# Side-chain substitutions in a minibinder against a Fis family regulator

A surface that mixes exposed strand, aromatic rings and charged side chains poses an awkward chemical problem: a binder has to cover the nonpolar parts without leaving polar groups buried and unpaired. The surface here belonged to a Fis family transcriptional regulator from Alteromonadales, possibly a single domain of it, and the binder was a 92-residue helical miniprotein. All structures and binding effects described here were computed, not measured.

Target sequence: MRKTDKKLDNNIRKILNEVCETALSQVEGFIWLTHQVSYDNFPETLYIMCAFEFNNDLDEAKRLKKDKLISDLICKKLAHINIKIKADKQVGFDTQQNCDSQNNGNWLQRLKLKR

Starting binder: MTEKEKYKEVKKIIKKNPEKALEIAKELFEESPKSLNAVMLFGESLVNAPGPKSKSSDARKVLGIIEDMLEIFTIQKEKLKKLKKAIELLLQ

The two are predicted to dock like this:
């Protein structure tokens, strides 16, 4: 990883930590988020996955537009550092419940297959 | 009791009845051993509850899973790192 890519990645992580803290405080059932990126094709390869514990939690969050709250916040904060993403393609939502039932809890496997 | 109700119960009683909290947290962990919530709550319960012998085996298991999670969980690692250190101290 180049020094400039590492600095950019650190800035993205700072922003995503702020989003994560907001989601933890405001969105029931939200547990964590993670990102994947290849700096060879940036920002199109930036993918943020937001994890909920249970399917019912995610369903309720979608009903209350809390999934949109999270994705809008991600887009807004990244735009402040001149990173534009398409939320419908670059922000995803998933559950631990589905990872357990479909991938035996293996998030590395699931993140490879479910972008 | 549903899994969601179990999470709420553990958080409610972890300080005032740590042995019961550990019992329920272990059930949650066994039902979903790769869940960040389950691992964190079980690890916290292990740190807070008495009884060193049964805690050593479970503590080593949780420690290994936390290390795997630190490779996946790219955001907000500080809570996991703090719990990892507390479990390492427990195992000394």
């Amino acid at each position: 990883m180049r020094k400039t890519d590492k600095k950019l990645d650190n800035n993205i992580r700072k922003i995503l930590n702020e989003v994560c803290e907001t989601a933890l405080s405001q969105v029931e059932g939200f547990i964590w988020l993670t990102h994947q990126v290849s700096y060879d094709n940036f920002p199109e390869t930036l993918y943020i996955m937001c994890a909920f514990e249970f399917n019912n939690d995610l369903d309720e969050a979608k009903r209350l537009k809390k999934d949109k709250l999270i994705s809008d916040l991600i887009c807004k904060k990244l735009a402040h550092i001149n990173i534009k993403i398409k939320a419908d393609k670059q922000v995803g939502f998933d559950t631990q419940q589905n990872c357990d039932s479909q991938n035996n809890g293996n998030w590395l496997q699931r993140l490879k297959l479910k972008r | 009791m549903t899994e969601k109700e179990k999470y709420k119960e553990v958080k409610k009683i972890i300080k005032k009845n740590p042995e019961k909290a550990l019992e329920i947290a272990k059930e949650l962990f066994e039902e979903s051993p790769k869940s960040l919530n389950a691992v964190m709550l079980f690890g916290e319960s292990l740190v807070n509850a008495p009884g060193p012998k049964s805690k050593s085996s479970d503590a080593r298991k949780v420690l290994g899973i936390i290390e795997d999670m630190l490779e996946i969980f790219t955001i907000q690692k500080e809570k996991l790192k703090k719990l990892k250190k507390a479990i390492e101290l427990l195992l000394q």

The binder's first helix lay against the target's Glu53 and Phe54, while its loop around position 74 ran along target residues 32 to 35. Each mutant carried one substitution and was compared with the parent sequence, meaning the best design at that point.

## Glu3→Phe

Glu3, in the binder's first helix, rested against the target's Phe54. With Glu3→Phe in place, predicted binding was weaker than for the parent sequence. The new ring found no lasting partner, and binder Lys4 lost its contacts with target Phe54 and Asp57. Rather than pairing the aromatic rings, the substitution seems to have loosened this end of the helix.

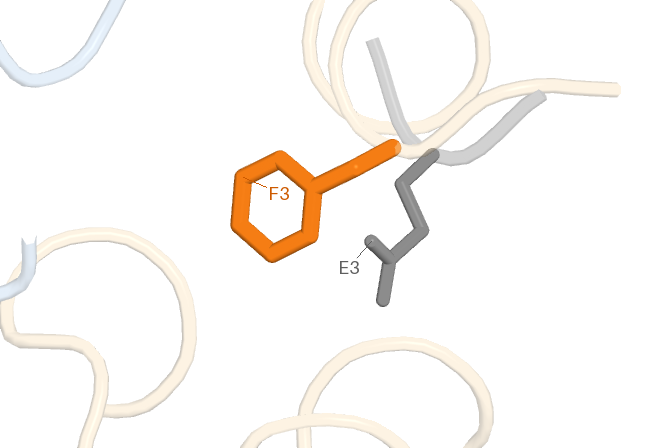
Glu3→Phe, with the old binder laid onto the new pose and the old side chain gray and the new one orange; target residues, blue in these close-ups, are too distant to appear. Dashes in these pictures mark polar contacts in a single prediction; the text counts only contacts that most of the models share.

## Lys34→Val

The binder's loop residue Lys34 lay against the target's Gly105. My read on the modelled Lys34→Val mutant was a large loss in affinity. No reliable bound arrangement emerged. A short, branched valine may have lacked the reach of lysine or suited the loop's backbone poorly.

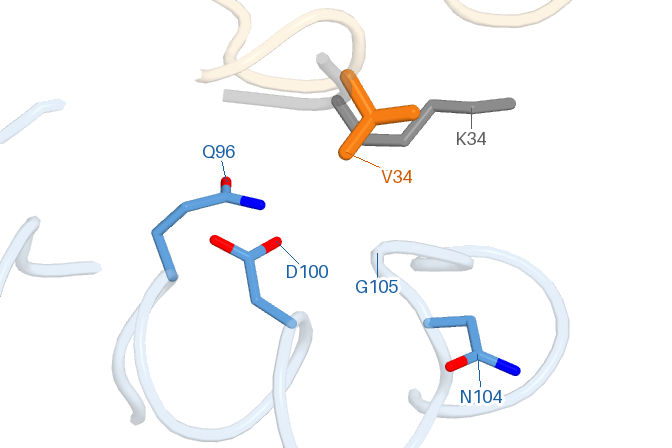
Lys34→Val, shown with target Gln96, Asp100, Asn104 and Gly105.

## Gln76→Lys

Gln76, in the binder loop beside the target's strand, only grazed target Cys20. The Gln76→Lys mutant was predicted to be a much weaker binder than the parent sequence. It could not be placed on the target with confidence, and so light an original contact did not explain why.

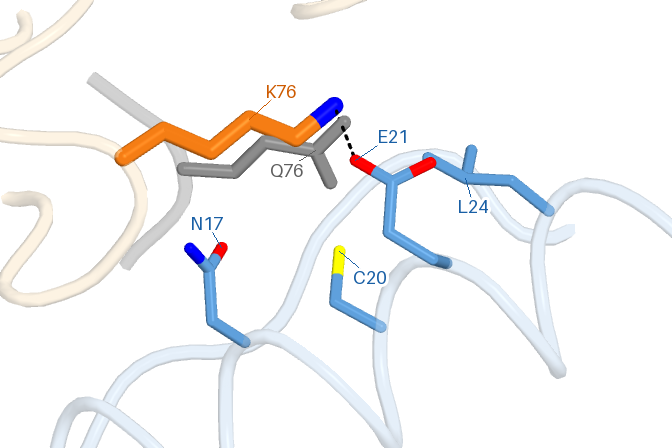
Gln76→Lys, shown with target Asn17, Cys20, Glu21 and Leu24.

## Thr74→Val

In the same binder loop, Thr74 hydrogen-bonded to the target's Thr34 and His35 and, through its backbone, to Arg13. In the Thr74→Val mutant, predicted recognition of the target was poorer. Valine merely brushed these residues and Leu33, making no hydrogen bonds. Since valine has nearly the shape of threonine, with a methyl replacing the hydroxyl, the hydroxyl probably mattered.

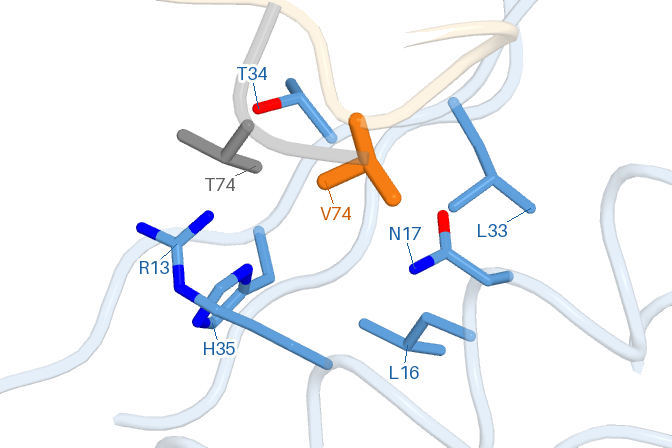
Thr74→Val, shown with target Arg13, Leu33, Thr34 and His35.

## Ile75→Ala

The next binder residue, Ile75, sat against the target's Arg13, Leu16, Asn17 and Leu33. With Ile75→Ala in place, computed binding was stronger, and this mutant became the parent sequence.

Alanine contacted target Asn17, Cys20 and Leu33 and formed a main-chain hydrogen bond with Leu33. Binder Thr74 now leaned on Arg13 and Leu16, though it lost its backbone bond to Arg13. Removing bulk apparently let the loop settle against the strand.

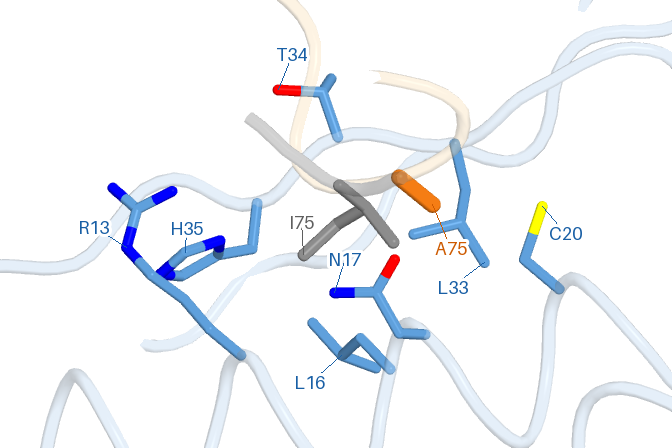
Ile75→Ala, shown with target Arg13, Leu16, Asn17, Cys20 and Leu33.

## Thr74→Glu

Binder Thr74 now nestled among the target's Arg13, Leu16, Leu33, Thr34 and His35, hydrogen-bonding to Leu33 and His35. I read the Thr74→Glu prediction as a large loss in affinity. The modelling gave no dependable complex. Although Arg13 offered an opposite charge, glutamate was probably too long and too costly to strip of water in this enclosed spot.

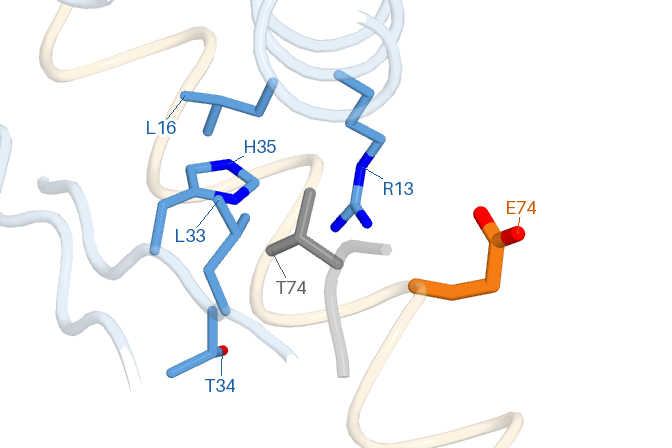
Thr74→Glu, with the mutant laid onto the earlier design's pose beside target Arg13, Leu16, Leu33, Thr34 and His35.

## Leu36→Ile

Leu36, in the binder's third helix, leaned on the target's Trp32. The Leu36→Ile mutant was expected to bind far more weakly than the parent sequence. Its position on the target was left uncertain. Isoleucine is as large as leucine but branches next to the backbone, which may have crowded the contact or strained the helix.

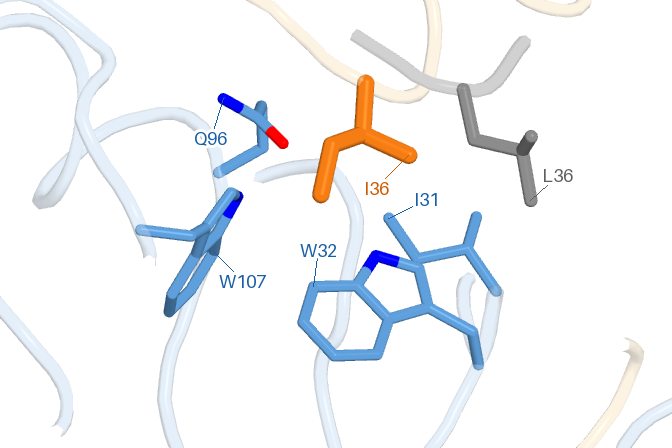
Leu36→Ile, shown with target Ile31, Trp32, Gln96 and Trp107.

## Asn37→Gln

Asn37, in the same binder helix, hydrogen-bonded to the target's Glu53. In the Asn37→Gln mutant, modelled recognition was much better, and the substitution joined Ala75 in the parent sequence.

Glutamine kept the bond to Glu53 and also reached target Ile31. Binder Tyr7, Leu36 and Ile72 gained contacts with target Phe54, Ile31 and Trp107, respectively. The extra methylene probably let one side chain serve both a polar and a nonpolar neighbour.

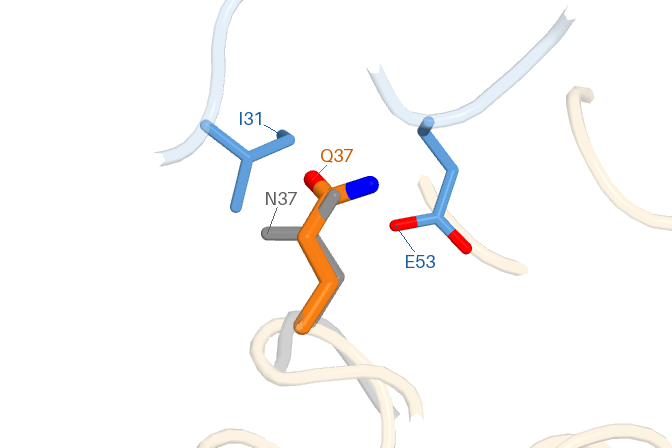
Asn37→Gln, shown with target Ile31 and Glu53.

## Ala75→Lys

Binder Ala75 fitted against the target's Asn17, Cys20 and Leu33, with its main chain bonded to Leu33. With Ala75→Lys in place, predicted binding was far weaker than for the parent sequence. No credible docking was found. A space that preferred alanine to isoleucine presumably had little room for a long, charged chain.

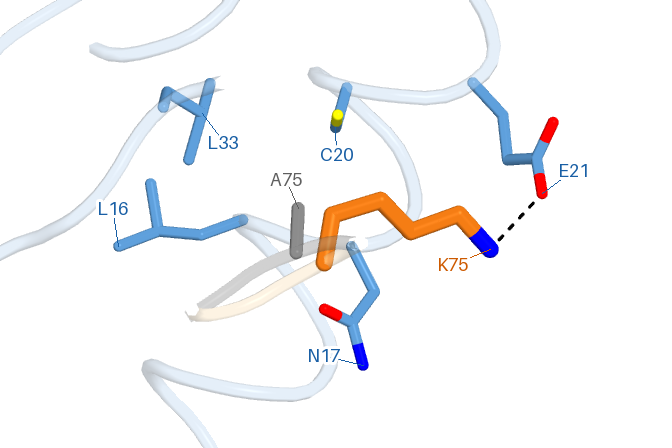
Ala75→Lys, shown with target Leu16, Asn17, Cys20, Glu21 and Leu33.

## Lys79→Glu

Lys79, in the binder's fifth helix, made only glancing contact with the target's Glu21 and Leu24. My read on the computed Lys79→Glu mutant was a loss in affinity. Glutamate held no steady contact, and binder Thr74 lost the hydrogen bond to target Thr34 that it had in the parent sequence. A favorable attraction between lysine and Glu21 may have been removed.

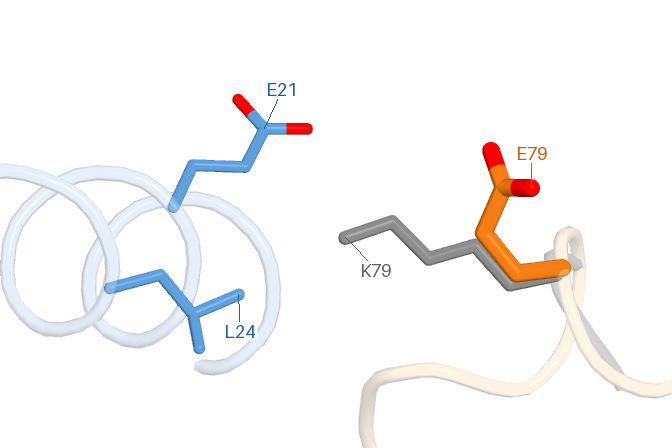
Lys79→Glu, shown with target Glu21 and Leu24.

## Lys77→Gly

Lys77, in that same binder helix, sat near the target's Arg13, another positive charge. The Lys77→Gly mutant was a much weaker predicted binder than the parent sequence. Glycine made no persistent contact, so the interface did not explain the result. Its flexibility may have destabilized the start of the helix, outweighing any relief of repulsion.

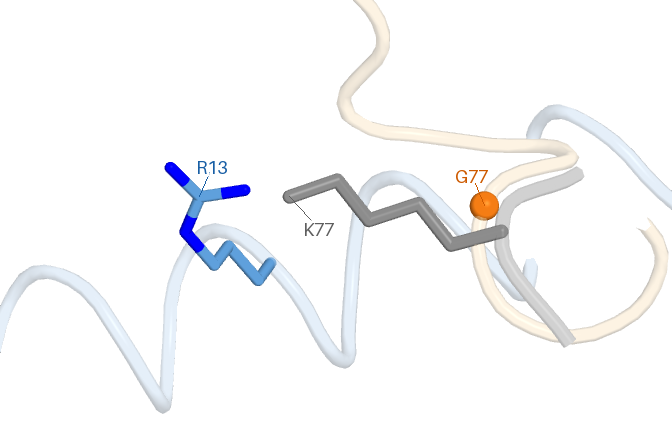
Lys77→Gly, shown with target Arg13.

## Thr74→Lys

In the parent sequence, binder Thr74 hydrogen-bonded to the target's Leu33, Thr34 and His35 and touched Arg13 and Leu16. In the Thr74→Lys mutant, computed recognition was much poorer. Lysine still touched Arg13 and His35 and made bonds involving backbone atoms, but lost Leu16 and Leu33. Its length and its charge beside Arg13 probably unseated the loop, and a new salt bridge from binder Lys8 to target Glu28 did not compensate.

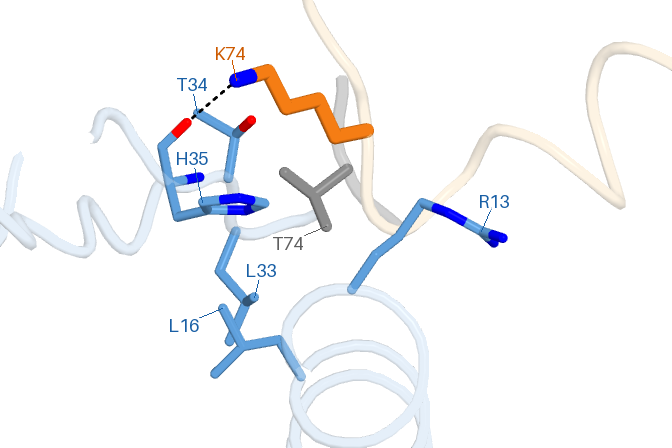
Thr74→Lys, shown with target Arg13, Leu16, Leu33, Thr34 and His35.

## Thr74→Gly

This mutant removed the binder side chain that lay among the target's Arg13, Leu16 and residues 33 to 35. With Thr74→Gly in place, modelled binding was far weaker. Glycine only skimmed target Asn17 and Thr34, and binder Ile72 lost touch with target Trp32. Taken with the valine, glutamate and lysine mutants, this suggested that the site needed both threonine's compact shape and its hydroxyl.

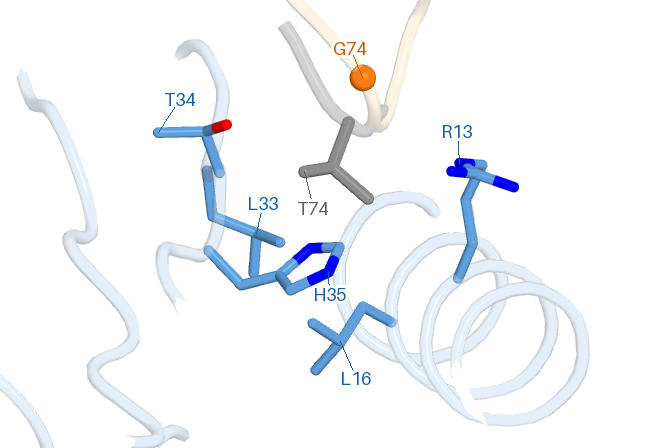
Thr74→Gly, shown with target Arg13, Leu16, Leu33, Thr34 and His35.

## Lys4→Tyr

Lys4, in the binder's first helix, formed salt bridges with the target's Glu28 and Asp57 and lay against Phe54. I read the Lys4→Tyr prediction as a large loss in affinity. The mutant had no well-defined binding position. Tyrosine could in principle meet Phe54, but it lacked the positive charge that probably held the helix to this acidic patch.

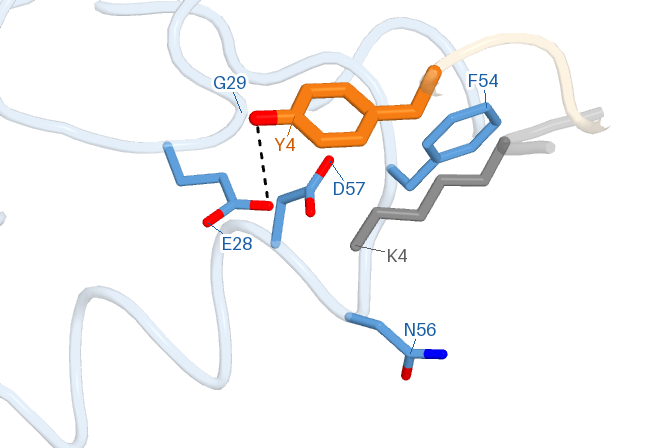
Lys4→Tyr, shown with target Glu28, Phe54, Asn56 and Asp57.

## Gln37→Glu

Binder Gln37 touched the target's Ile31 and hydrogen-bonded to Glu53. The Gln37→Glu mutant was predicted to be a much weaker binder than the parent sequence. Both interactions disappeared, leaving a carboxylate beside that of Glu53. With side-chain length unchanged, the likely cause was the exchange of a hydrogen-bond donor for a repelling charge.

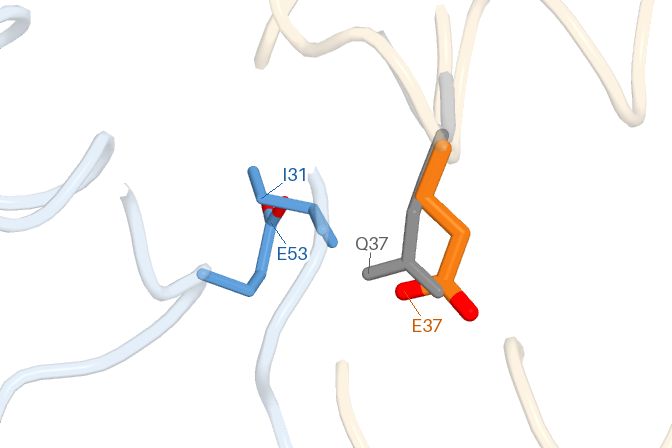
Gln37→Glu, shown with target Ile31 and Glu53.

## Lys79→Asn

Here a short, neutral amide replaced the binder lysine that skirted the target's Glu21 and Leu24. In the Lys79→Asn mutant, predicted recognition was much poorer. Asparagine had no stable partner, and binder Leu36 lost contact with target Ile31. Because the penalty exceeded that for glutamate, charge alone could not account for it. Asparagine's weaker preference for helices may have contributed.

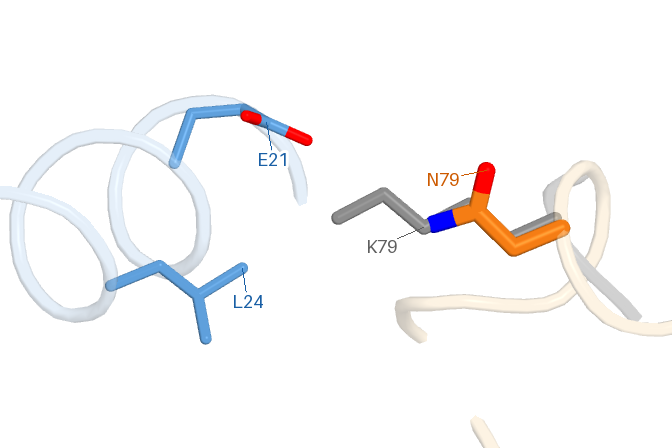
Lys79→Asn, shown with target Glu21 and Leu24.

## Leu36→Ala

By now, binder Leu36 rested against both Ile31 and Trp32 of the target. With Leu36→Ala in place, computed binding was stronger than for the parent sequence, and the substitution was kept.

Alanine touched target Ile31, Trp32 and Gln96 only lightly. Elsewhere, binder Tyr7 gained a hydrogen bond to target Glu53 and binder Gln76 engaged Asn17 and Leu24, while Ala75 lost its hold on Leu33 and Thr74 its bond to Thr34. A small, helix-friendly residue may have let the binder reseat itself, which would also fit the poor showing of isoleucine.

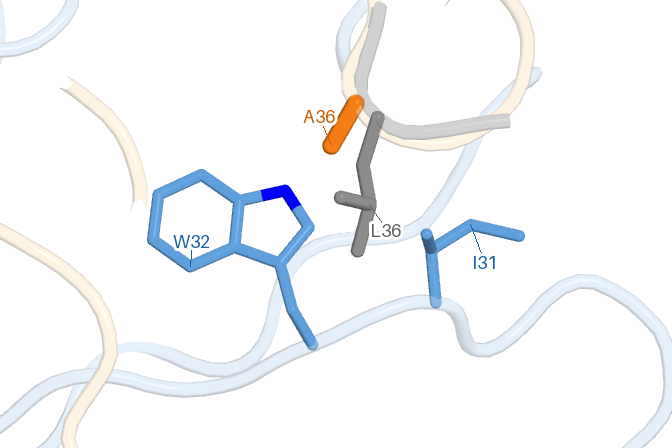
Leu36→Ala, shown with target Ile31 and Trp32.

## The resulting design

The best design overall was Leu36→Ala/Asn37→Gln/Ile75→Ala. It was predicted to bind far better than the starting binder, with a confidently modelled interface.

Final binder: MTEKEKYKEVKKIIKKNPEKALEIAKELFEESPKSAQAVMLFGESLVNAPGPKSKSSDARKVLGIIEDMLEIFTAQKEKLKKLKKAIELLLQ

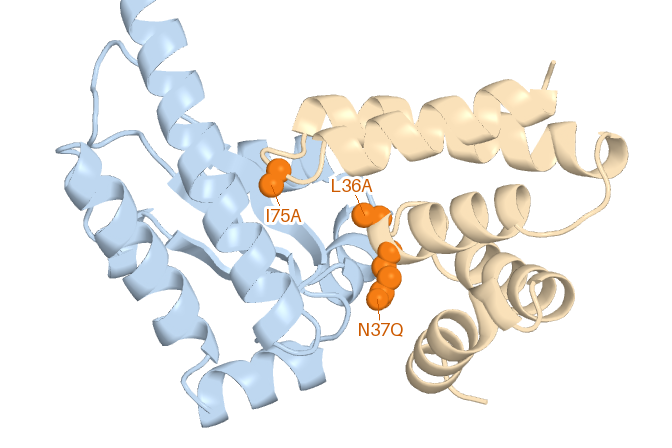
The whole final complex, with the target pale blue, the binder pale orange and the side chains that differ from the start as orange spheres.

## What this target wants from a binder

The predictions favored a loop held closely against the target's strand at residues 32 to 35. Binder Thr74 was central, offering a compact side chain and a hydroxyl toward His35, with a small alanine beside it at 75. Ile72 and Phe73 covered target Trp32, although neither was varied.

Around target Ile31 and Glu53, the models preferred alanine at binder position 36 and a long, neutral hydrogen-bond donor, glutamine, at 37. At the target's acidic patch around Asp57 and neighbouring Phe54, they favored Lys4 and Glu3 over the aromatic replacements tried. Binder Lys34, Gln76, Lys77 and Lys79 were also best left alone, modest as their contacts looked.

The predictions argued against bulk at binder position 75, branching near the backbone at 36, a negative charge facing target Glu53, any of the tested replacements for Thr74, and poor helix formers early in the fifth helix.